The target is an acyltransferase from Bacillota.

Target sequence: MKVGDGFTCMGGCNFGSEPYLITFEKNVRLSGNVTFVTHDGGTWAFRDMSEYADVIKYGKIHVGERTFIGCNVTVMPGVKIGKRCVIGAGSVVTKDIPDETVVAGVPARPLMTTQKYADVCLASQKPYDKERYMADKRNYLLEFLVD

Starting minibinder sequence: MTEMEKLFEKLKKVMKEKGYDPRQWKPELVDNIIEVKYLGDDFPFPNVLEDAEEAKEYIKLIEQ

Folding the sequences together gives this model.
């Protein structure tokens, strides 16, 4: 598995039977229980037939710089995810995702650009005390997020 | 029909052609504003398309 600087993941991620087919660029972040599928095990259904005994189906997976993948996402073989993408939790990614795109669903579909998502997040953000947040995150969040 | 109403009809057609499941994706036109909602529980913000330029840009995004 090829992993760029600043890569992080939470627990429960599954990198499949061929993790060497997966590349993460710099600063990619995975949430929990993200699954990468590097081969199509569905060939099992017919590989006992002599015409199909030697059929294999594999695909590399590439995740571009600074992309976030939400929890419980499945990424299918051969998918290239662009840079600065946001993959909504619970999605199944079956096709390439262009740079700077927010996707969600089963199968994942474009929802908006990453820039649009950033603008919405900024516009909906409540003012907060950055110094208190940095100094004592736990207690500050418990006080700030009441209501 | 307003331009936004025409774009809304085009958007619905393109979403169907691109496989947006109508049980998960809910485009709505309210007061000449288009909202594209994803009904999964993992995304808090609908995509709000406030004018024709934004609607055209979104249609272009999903046609890719």
């Amino acid at each position: 598995m090829k992993v760029g600087d600043g890569f992080t993941c939470m627990g429960g991620c599954n990198f499949g039977s061929e993790p060497y087919l997966i590349t993460f660029e710099k600063n990619v972040r995975l949430s929990g229980n993200v699954t990468f599928v590097t081969h199509d095990g569905g060939t099992w259904a017919f590989r006992d037939m002599s015409e199909y005994a030697d059929v294999i189906k594999y695909g590399k997976i590439h995740v571009g710089e600074r992309t976030f993948i939400g929890c419980n996402v499945t990424v299918m073989p051969g998918v290239k995810i662009g840079k600065r993408c946001v993959i909504g939790a619970g999605s199944v990614v079956t096709k390439d995702i262009p740079d700077e795109t927010v996707v969600a669903g089963v199968p994942a579909r474009p929802l908006m650009t990453t820039q649009k998502y950033a603008d919405v997040c900024l516009a909906s953000q409540k003012p907060y005390d950055k110094e208190r947040y940095m100094a004592d995150k736990r207690n500050y969040l418990l006080e700030f997020l009441v209501d | 029909m307003t331009e936004m109403e025409k774009l809304f009809e085009k958007l619905k057609k393109v979403m169907k052609e691109k496989g947006y499941d109508p049980r998960q994706w809910k485009p709505e036109l309210v007061d000449n504003i288009i909202e594209v909602k994803y009904l999964g529980d993992d995304f808090p913000f609908p995509n709000v398309l406030e004018d024709a330029e934004e609607a055209k840009e979104y249609i272009k995004l999903i046609e890719q």

Every structure and binding outcome here is a computed prediction, and none has been measured.

## Round 1

Does mutating the binder's glutamine 24 to phenylalanine and isoleucine 62 to valine cost us any binding? Yes, a large loss is predicted.

Gln24, in a loop, only grazes the target's Gly105 and Val106, while Ile62, in helix 2, brushes target Pro110. The variant cannot be placed reliably on the target, and such faint contacts do not explain why.

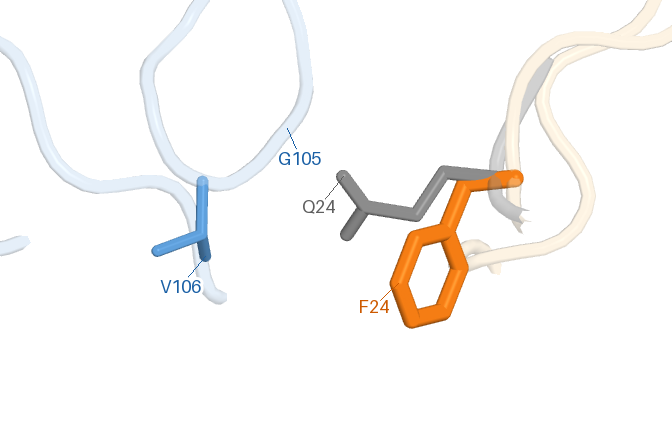
Glutamine 24 to phenylalanine, overlaid on the incumbent's pose, with the old side chain gray, the new one orange, and target Gly105 and Val106 blue. In every panel, a dashed line is a polar contact in that particular model; some don't hold up in repeat predictions, and the text doesn't count them.

## Round 2

What is your best estimate: does isoleucine 62 to leucine strengthen, weaken or preserve binding? It roughly preserves it, by this prediction.

Leucine has the same size and greasy character, and skims target Pro110 just as lightly. The starting design remains the incumbent.

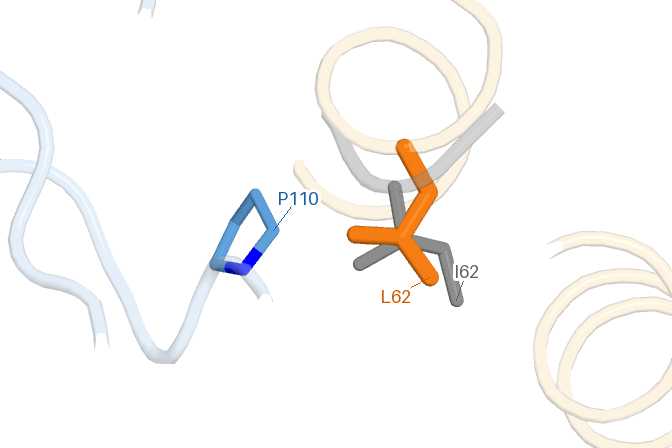
Isoleucine 62 to leucine, beside target Pro110.

## Round 3

With tyrosine 20 to phenylalanine and leucine 61 to alanine, does the binder gain or lose affinity? Predicted affinity falls sharply.

The binder's loop residue Tyr20 rests against target Arg109 and Pro110 and hydrogen-bonds to the proline's backbone. Its Leu61, in helix 2, covers target Thr101, Pro110 and Met112. Removing the hydroxyl or shrinking the leucine could each be responsible.

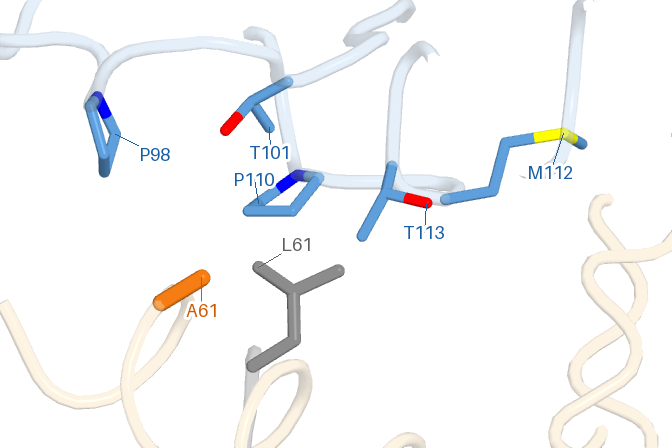
Leucine 61 to alanine, near target Thr101, Pro110 and Met112.

## Round 4

Do tyrosine 38 to tryptophan and isoleucine 62 to lysine leave binding unchanged? No, modelled binding goes far down.

Tyr38, on the binder's strand 2, lies against target Ala104 and Gly105. A larger ring may not fit so near the target's backbone, though the new charge near target Pro110 could also matter.

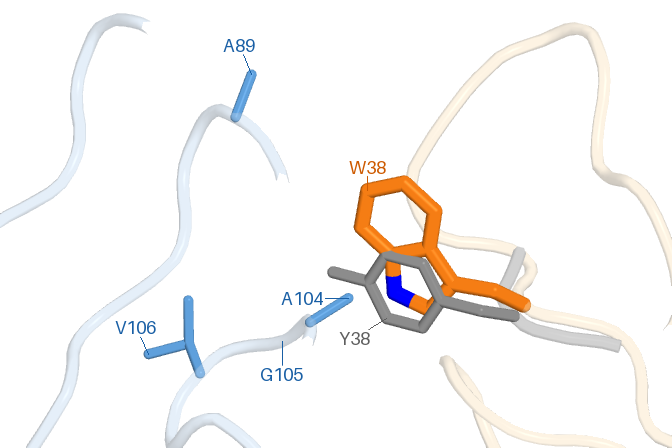
Tyrosine 38 to tryptophan, overlaid on the incumbent's pose near target Ala104 and Gly105.

## Round 5

Does asparagine 47 to valine make this binder stickier? No, it is predicted to be less sticky.

From strand 3, Asn47 hydrogen-bonds to the target's Leu111 backbone and to its Lys116, while touching its Met112. Valine's side chain can make neither bond, which probably accounts for the loss.

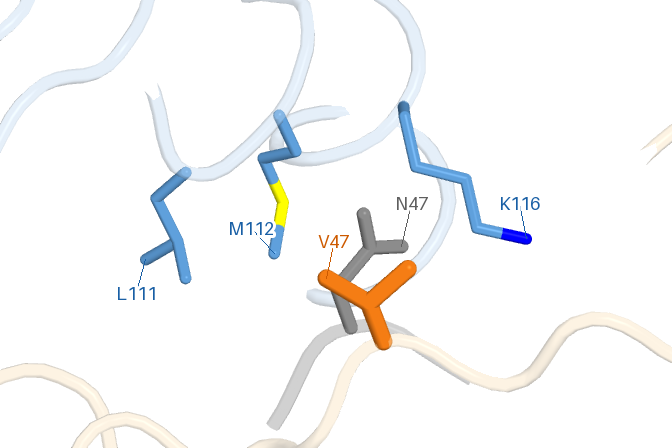
Asparagine 47 to valine, with target Leu111, Met112 and Lys116.

## Round 6

Weaker or stronger: the binder with proline 46 to tryptophan and tyrosine 58 to lysine? Much weaker, as computed.

Tyr58, in helix 2, leans on target Leu111 and hydrogen-bonds to the backbone of target Pro110. A flexible, charged lysine seems a poor substitute. The binder's Pro46 hardly reaches target Met112 but may stiffen its own loop, so either mutation could hurt.

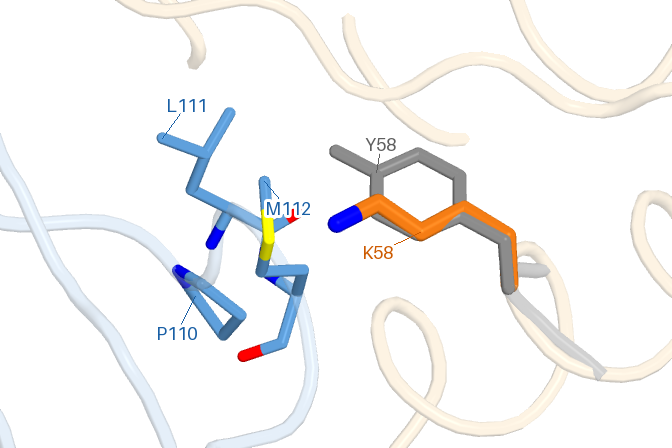
Tyrosine 58 to lysine, overlaid on the incumbent's pose near target Pro110, Leu111 and Met112.

## Round 7

Does phenylalanine 45 to valine cost us anything? Yes, a great deal of predicted binding.

Phe45 extends from a binder loop onto Tyr117 and Val120 of a target helix. Valine is also hydrophobic, but is probably too short to span them.

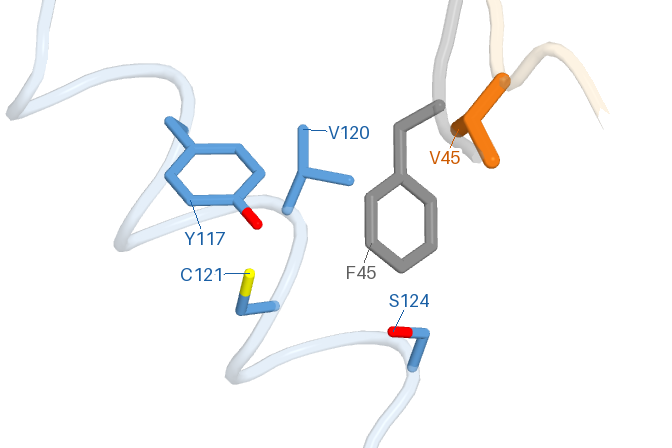
Phenylalanine 45 to valine, overlaid on the incumbent's pose near target Tyr117 and Val120.

## Round 8

Would you expect leucine 61 to arginine to strengthen, weaken or preserve binding? It weakens it greatly, by this prediction.

No dependable bound structure emerges. A long, charged side chain presumably sits badly on the largely nonpolar patch that leucine covers, the target's Thr101, Pro110 and Met112.

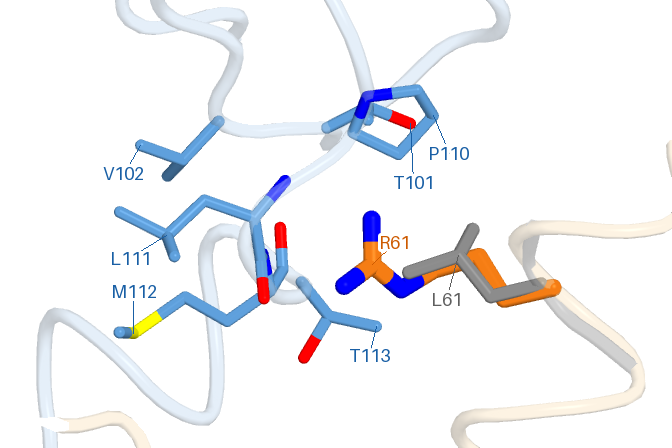
Leucine 61 to arginine, overlaid on the incumbent's pose near target Thr101, Pro110 and Met112.

## Round 9

Tell me, does the variant with phenylalanine 45 to tyrosine and asparagine 47 to leucine gain or lose affinity? It loses predicted affinity.

Like valine, leucine cannot replace asparagine's hydrogen bonds to target Leu111 and Lys116. That may be explanation enough, so we cannot judge the added hydroxyl near target Tyr117 and Val120.

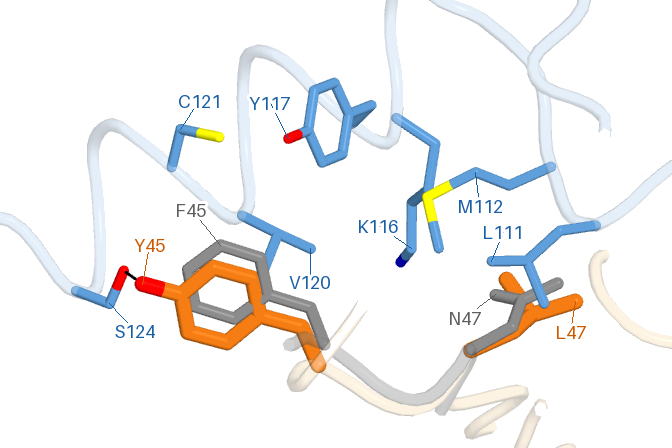
Phenylalanine 45 to tyrosine and asparagine 47 to leucine, with target Leu111, Lys116, Tyr117 and Val120.

## Round 10

Is binding unchanged by phenylalanine 43 to tyrosine and glutamate 54 to tyrosine? No, computed binding drops steeply.

The binder's loop residue Phe43 nestles among target Val102, Leu111 and Tyr117, where a hydroxyl may be unwelcome. Replacing Glu54, in helix 2, removes a salt bridge to target Lys116. We cannot separate the two effects.

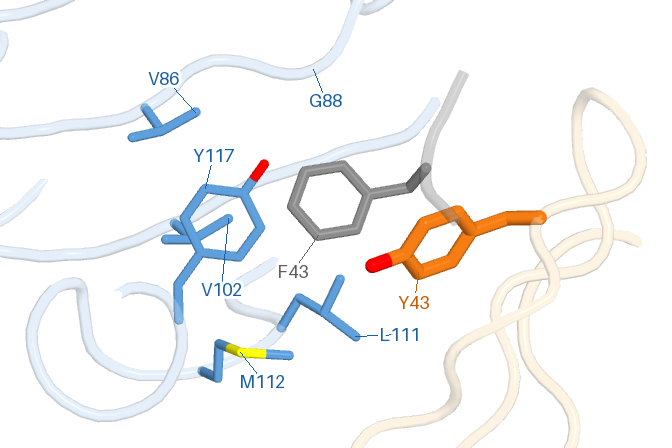
Phenylalanine 43 to tyrosine, overlaid on the incumbent's pose near target Val102, Leu111 and Tyr117.

## Round 11

Do tyrosine 20 to glutamate and tyrosine 58 to methionine make the binder stickier? No, far less sticky in the model.

Both rings lie along the target's stretch from Arg109 to Leu111, and both bond to the backbone of its Pro110. Glutamate could in principle pair with the arginine, but that apparently cannot make up for losing two aromatic side chains.

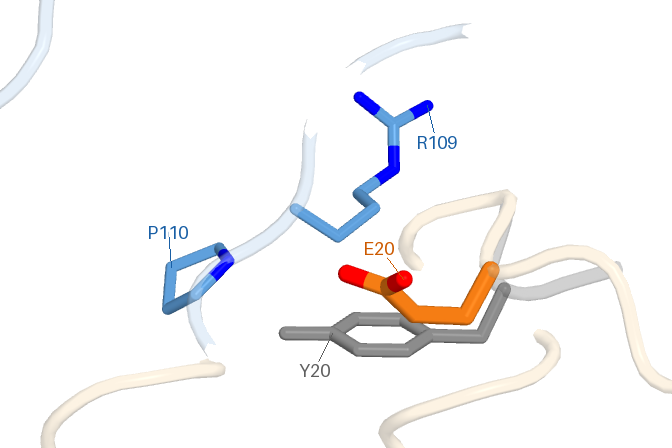
Tyrosine 20 to glutamate, overlaid on the incumbent's pose near target Arg109 and Pro110.

## Round 12

Weaker or stronger: the binder with asparagine 47 to threonine? Far weaker, the prediction says.

Threonine is polar but shorter, and probably cannot bridge target Leu111 and Lys116 as an amide does. With valine and leucine, this suggests a need for asparagine's particular geometry. The contacts do not explain why threonine fares worse than valine.

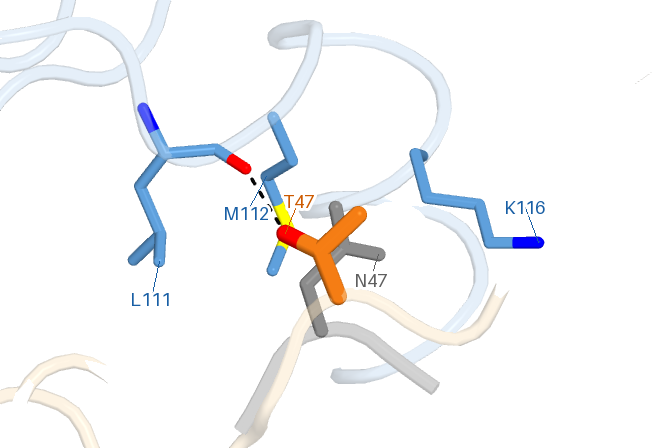
Asparagine 47 to threonine, with target Leu111, Met112 and Lys116.

## Round 13

Do phenylalanine 43 to isoleucine and tyrosine 58 to phenylalanine cost us any binding? No, predicted binding improves, and both mutations enter the new incumbent.

Ile43 keeps target Leu111 but lets go of Val102 and Tyr117. Phe58 also keeps target Leu111, without the old hydrogen bond to Pro110, and the binder's Leu61 leaves target Met112. These losses do not explain a gain, and neither mutation can claim it alone. Both do keep to nonpolar chemistry against a nonpolar surface.

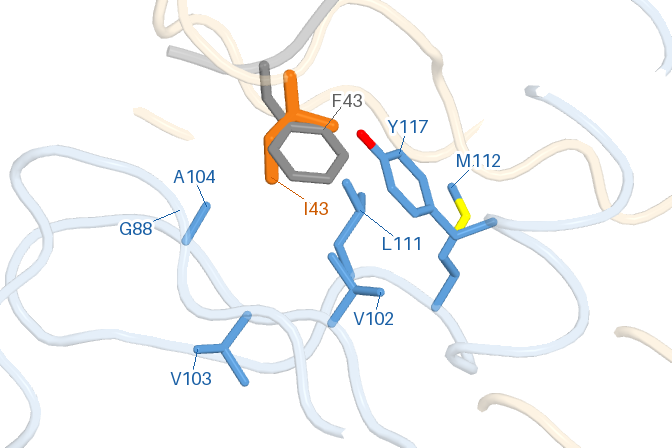
Phenylalanine 43 to isoleucine, among target Val102, Leu111 and Tyr117.

## Round 14

Your best estimate: does aspartate 42 to alanine strengthen, weaken or preserve binding? It strengthens it greatly, by this prediction, and the variant becomes the incumbent.

The binder's loop residue Asp42 touches target Ala89 and hydrogen-bonds to its backbone. Alanine gives up that bond but fits against both Gly88 and Ala89 of the target. Next door, Ile43 now reaches target Val102 and Tyr117, although the binder's Leu61 loses target Thr101. Plausibly, stripping water from the carboxylate costs more than its bond repays, and a methyl group lets the loop settle closer.

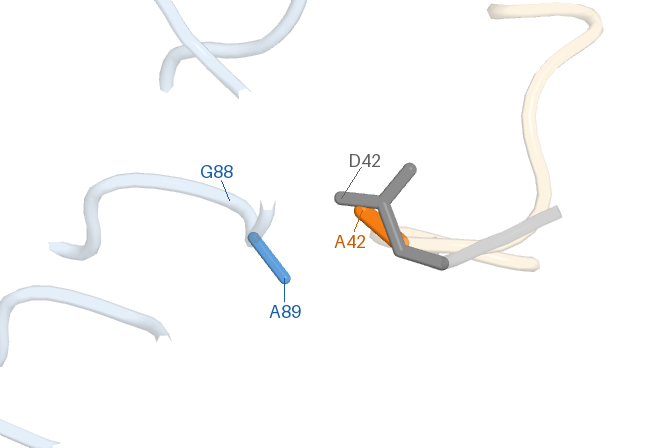
Aspartate 42 to alanine, beside target Gly88 and Ala89.

## Round 15

Does the leucine 49 to methionine variant gain or lose affinity? Neither; predicted affinity is about the same, and the incumbent stays.

Either side chain on strand 3 makes only glancing contact with target Lys116, so there seems little to win or lose.

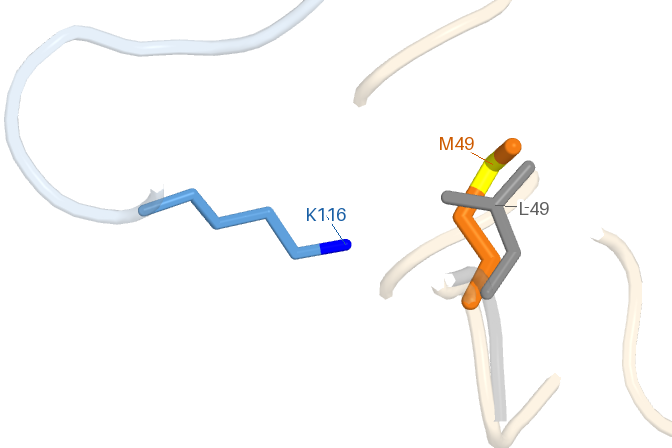
Leucine 49 to methionine, near target Lys116.

## Round 16

Do tyrosine 20 to aspartate and alanine 42 to isoleucine leave binding unchanged? No, modelled binding falls a long way.

Aspartate removes the ring that covers target Arg109 and Pro110, and isoleucine may be too bulky against target Gly88 and Ala89. With two mutations and no trustworthy placement, both remain suspects.

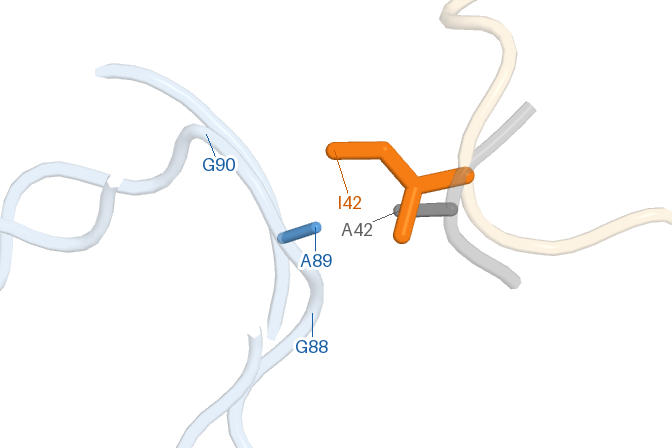
Alanine 42 to isoleucine, with target Gly88, Ala89 and Gly90.

## What the target wants

The best design comes from round 14 and is predicted to bind far better than the start. It carries aspartate 42 to alanine, phenylalanine 43 to isoleucine and tyrosine 58 to phenylalanine.

Final sequence: MTEMEKLFEKLKKVMKEKGYDPRQWKPELVDNIIEVKYLGDAIPFPNVLEDAEEAKEFIKLIEQ

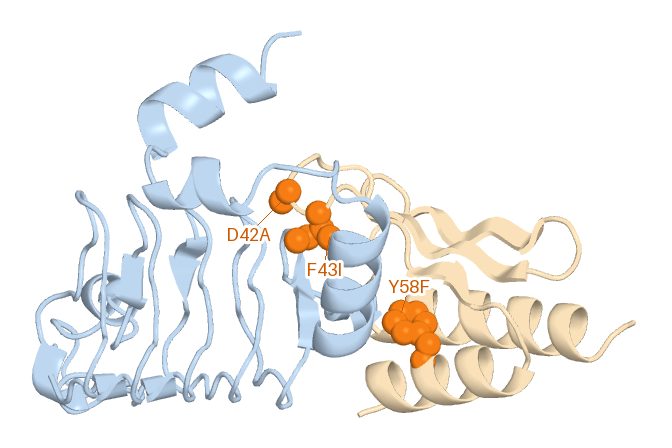
The final complex, with the target pale blue, the binder pale orange, and its mutated Ala42, Ile43 and Phe58 as orange spheres.

The predictions favor a nonpolar binder loop: small Ala42 against target Gly88 and Ala89, Ile43 among target Val102, Leu111 and Tyr117, and a large Phe45 ring on target Tyr117 and Val120. Along the target's Arg109 to Leu111, they favor the binder's aromatic Tyr20 and Phe58 and its nonpolar Leu61, with Tyr38 covering target Ala104 and Gly105. The evidence at positions 20, 38, 43 and 58 comes only from paired mutations.

Among polar contacts, the binder's Asn47 amide has the clearest support, and its Glu54 retains the salt bridge to target Lys116. The binder's Trp25 packing and its backbone bonds from Lys18 and Val48 persist but go untested.

The predictions argue against replacing Asn47, shrinking Phe45, or putting arginine at 61 or aspartate at 42, and possibly against bulk at 42. Conservative swaps at the peripheral positions 49 and 62 make little predicted difference.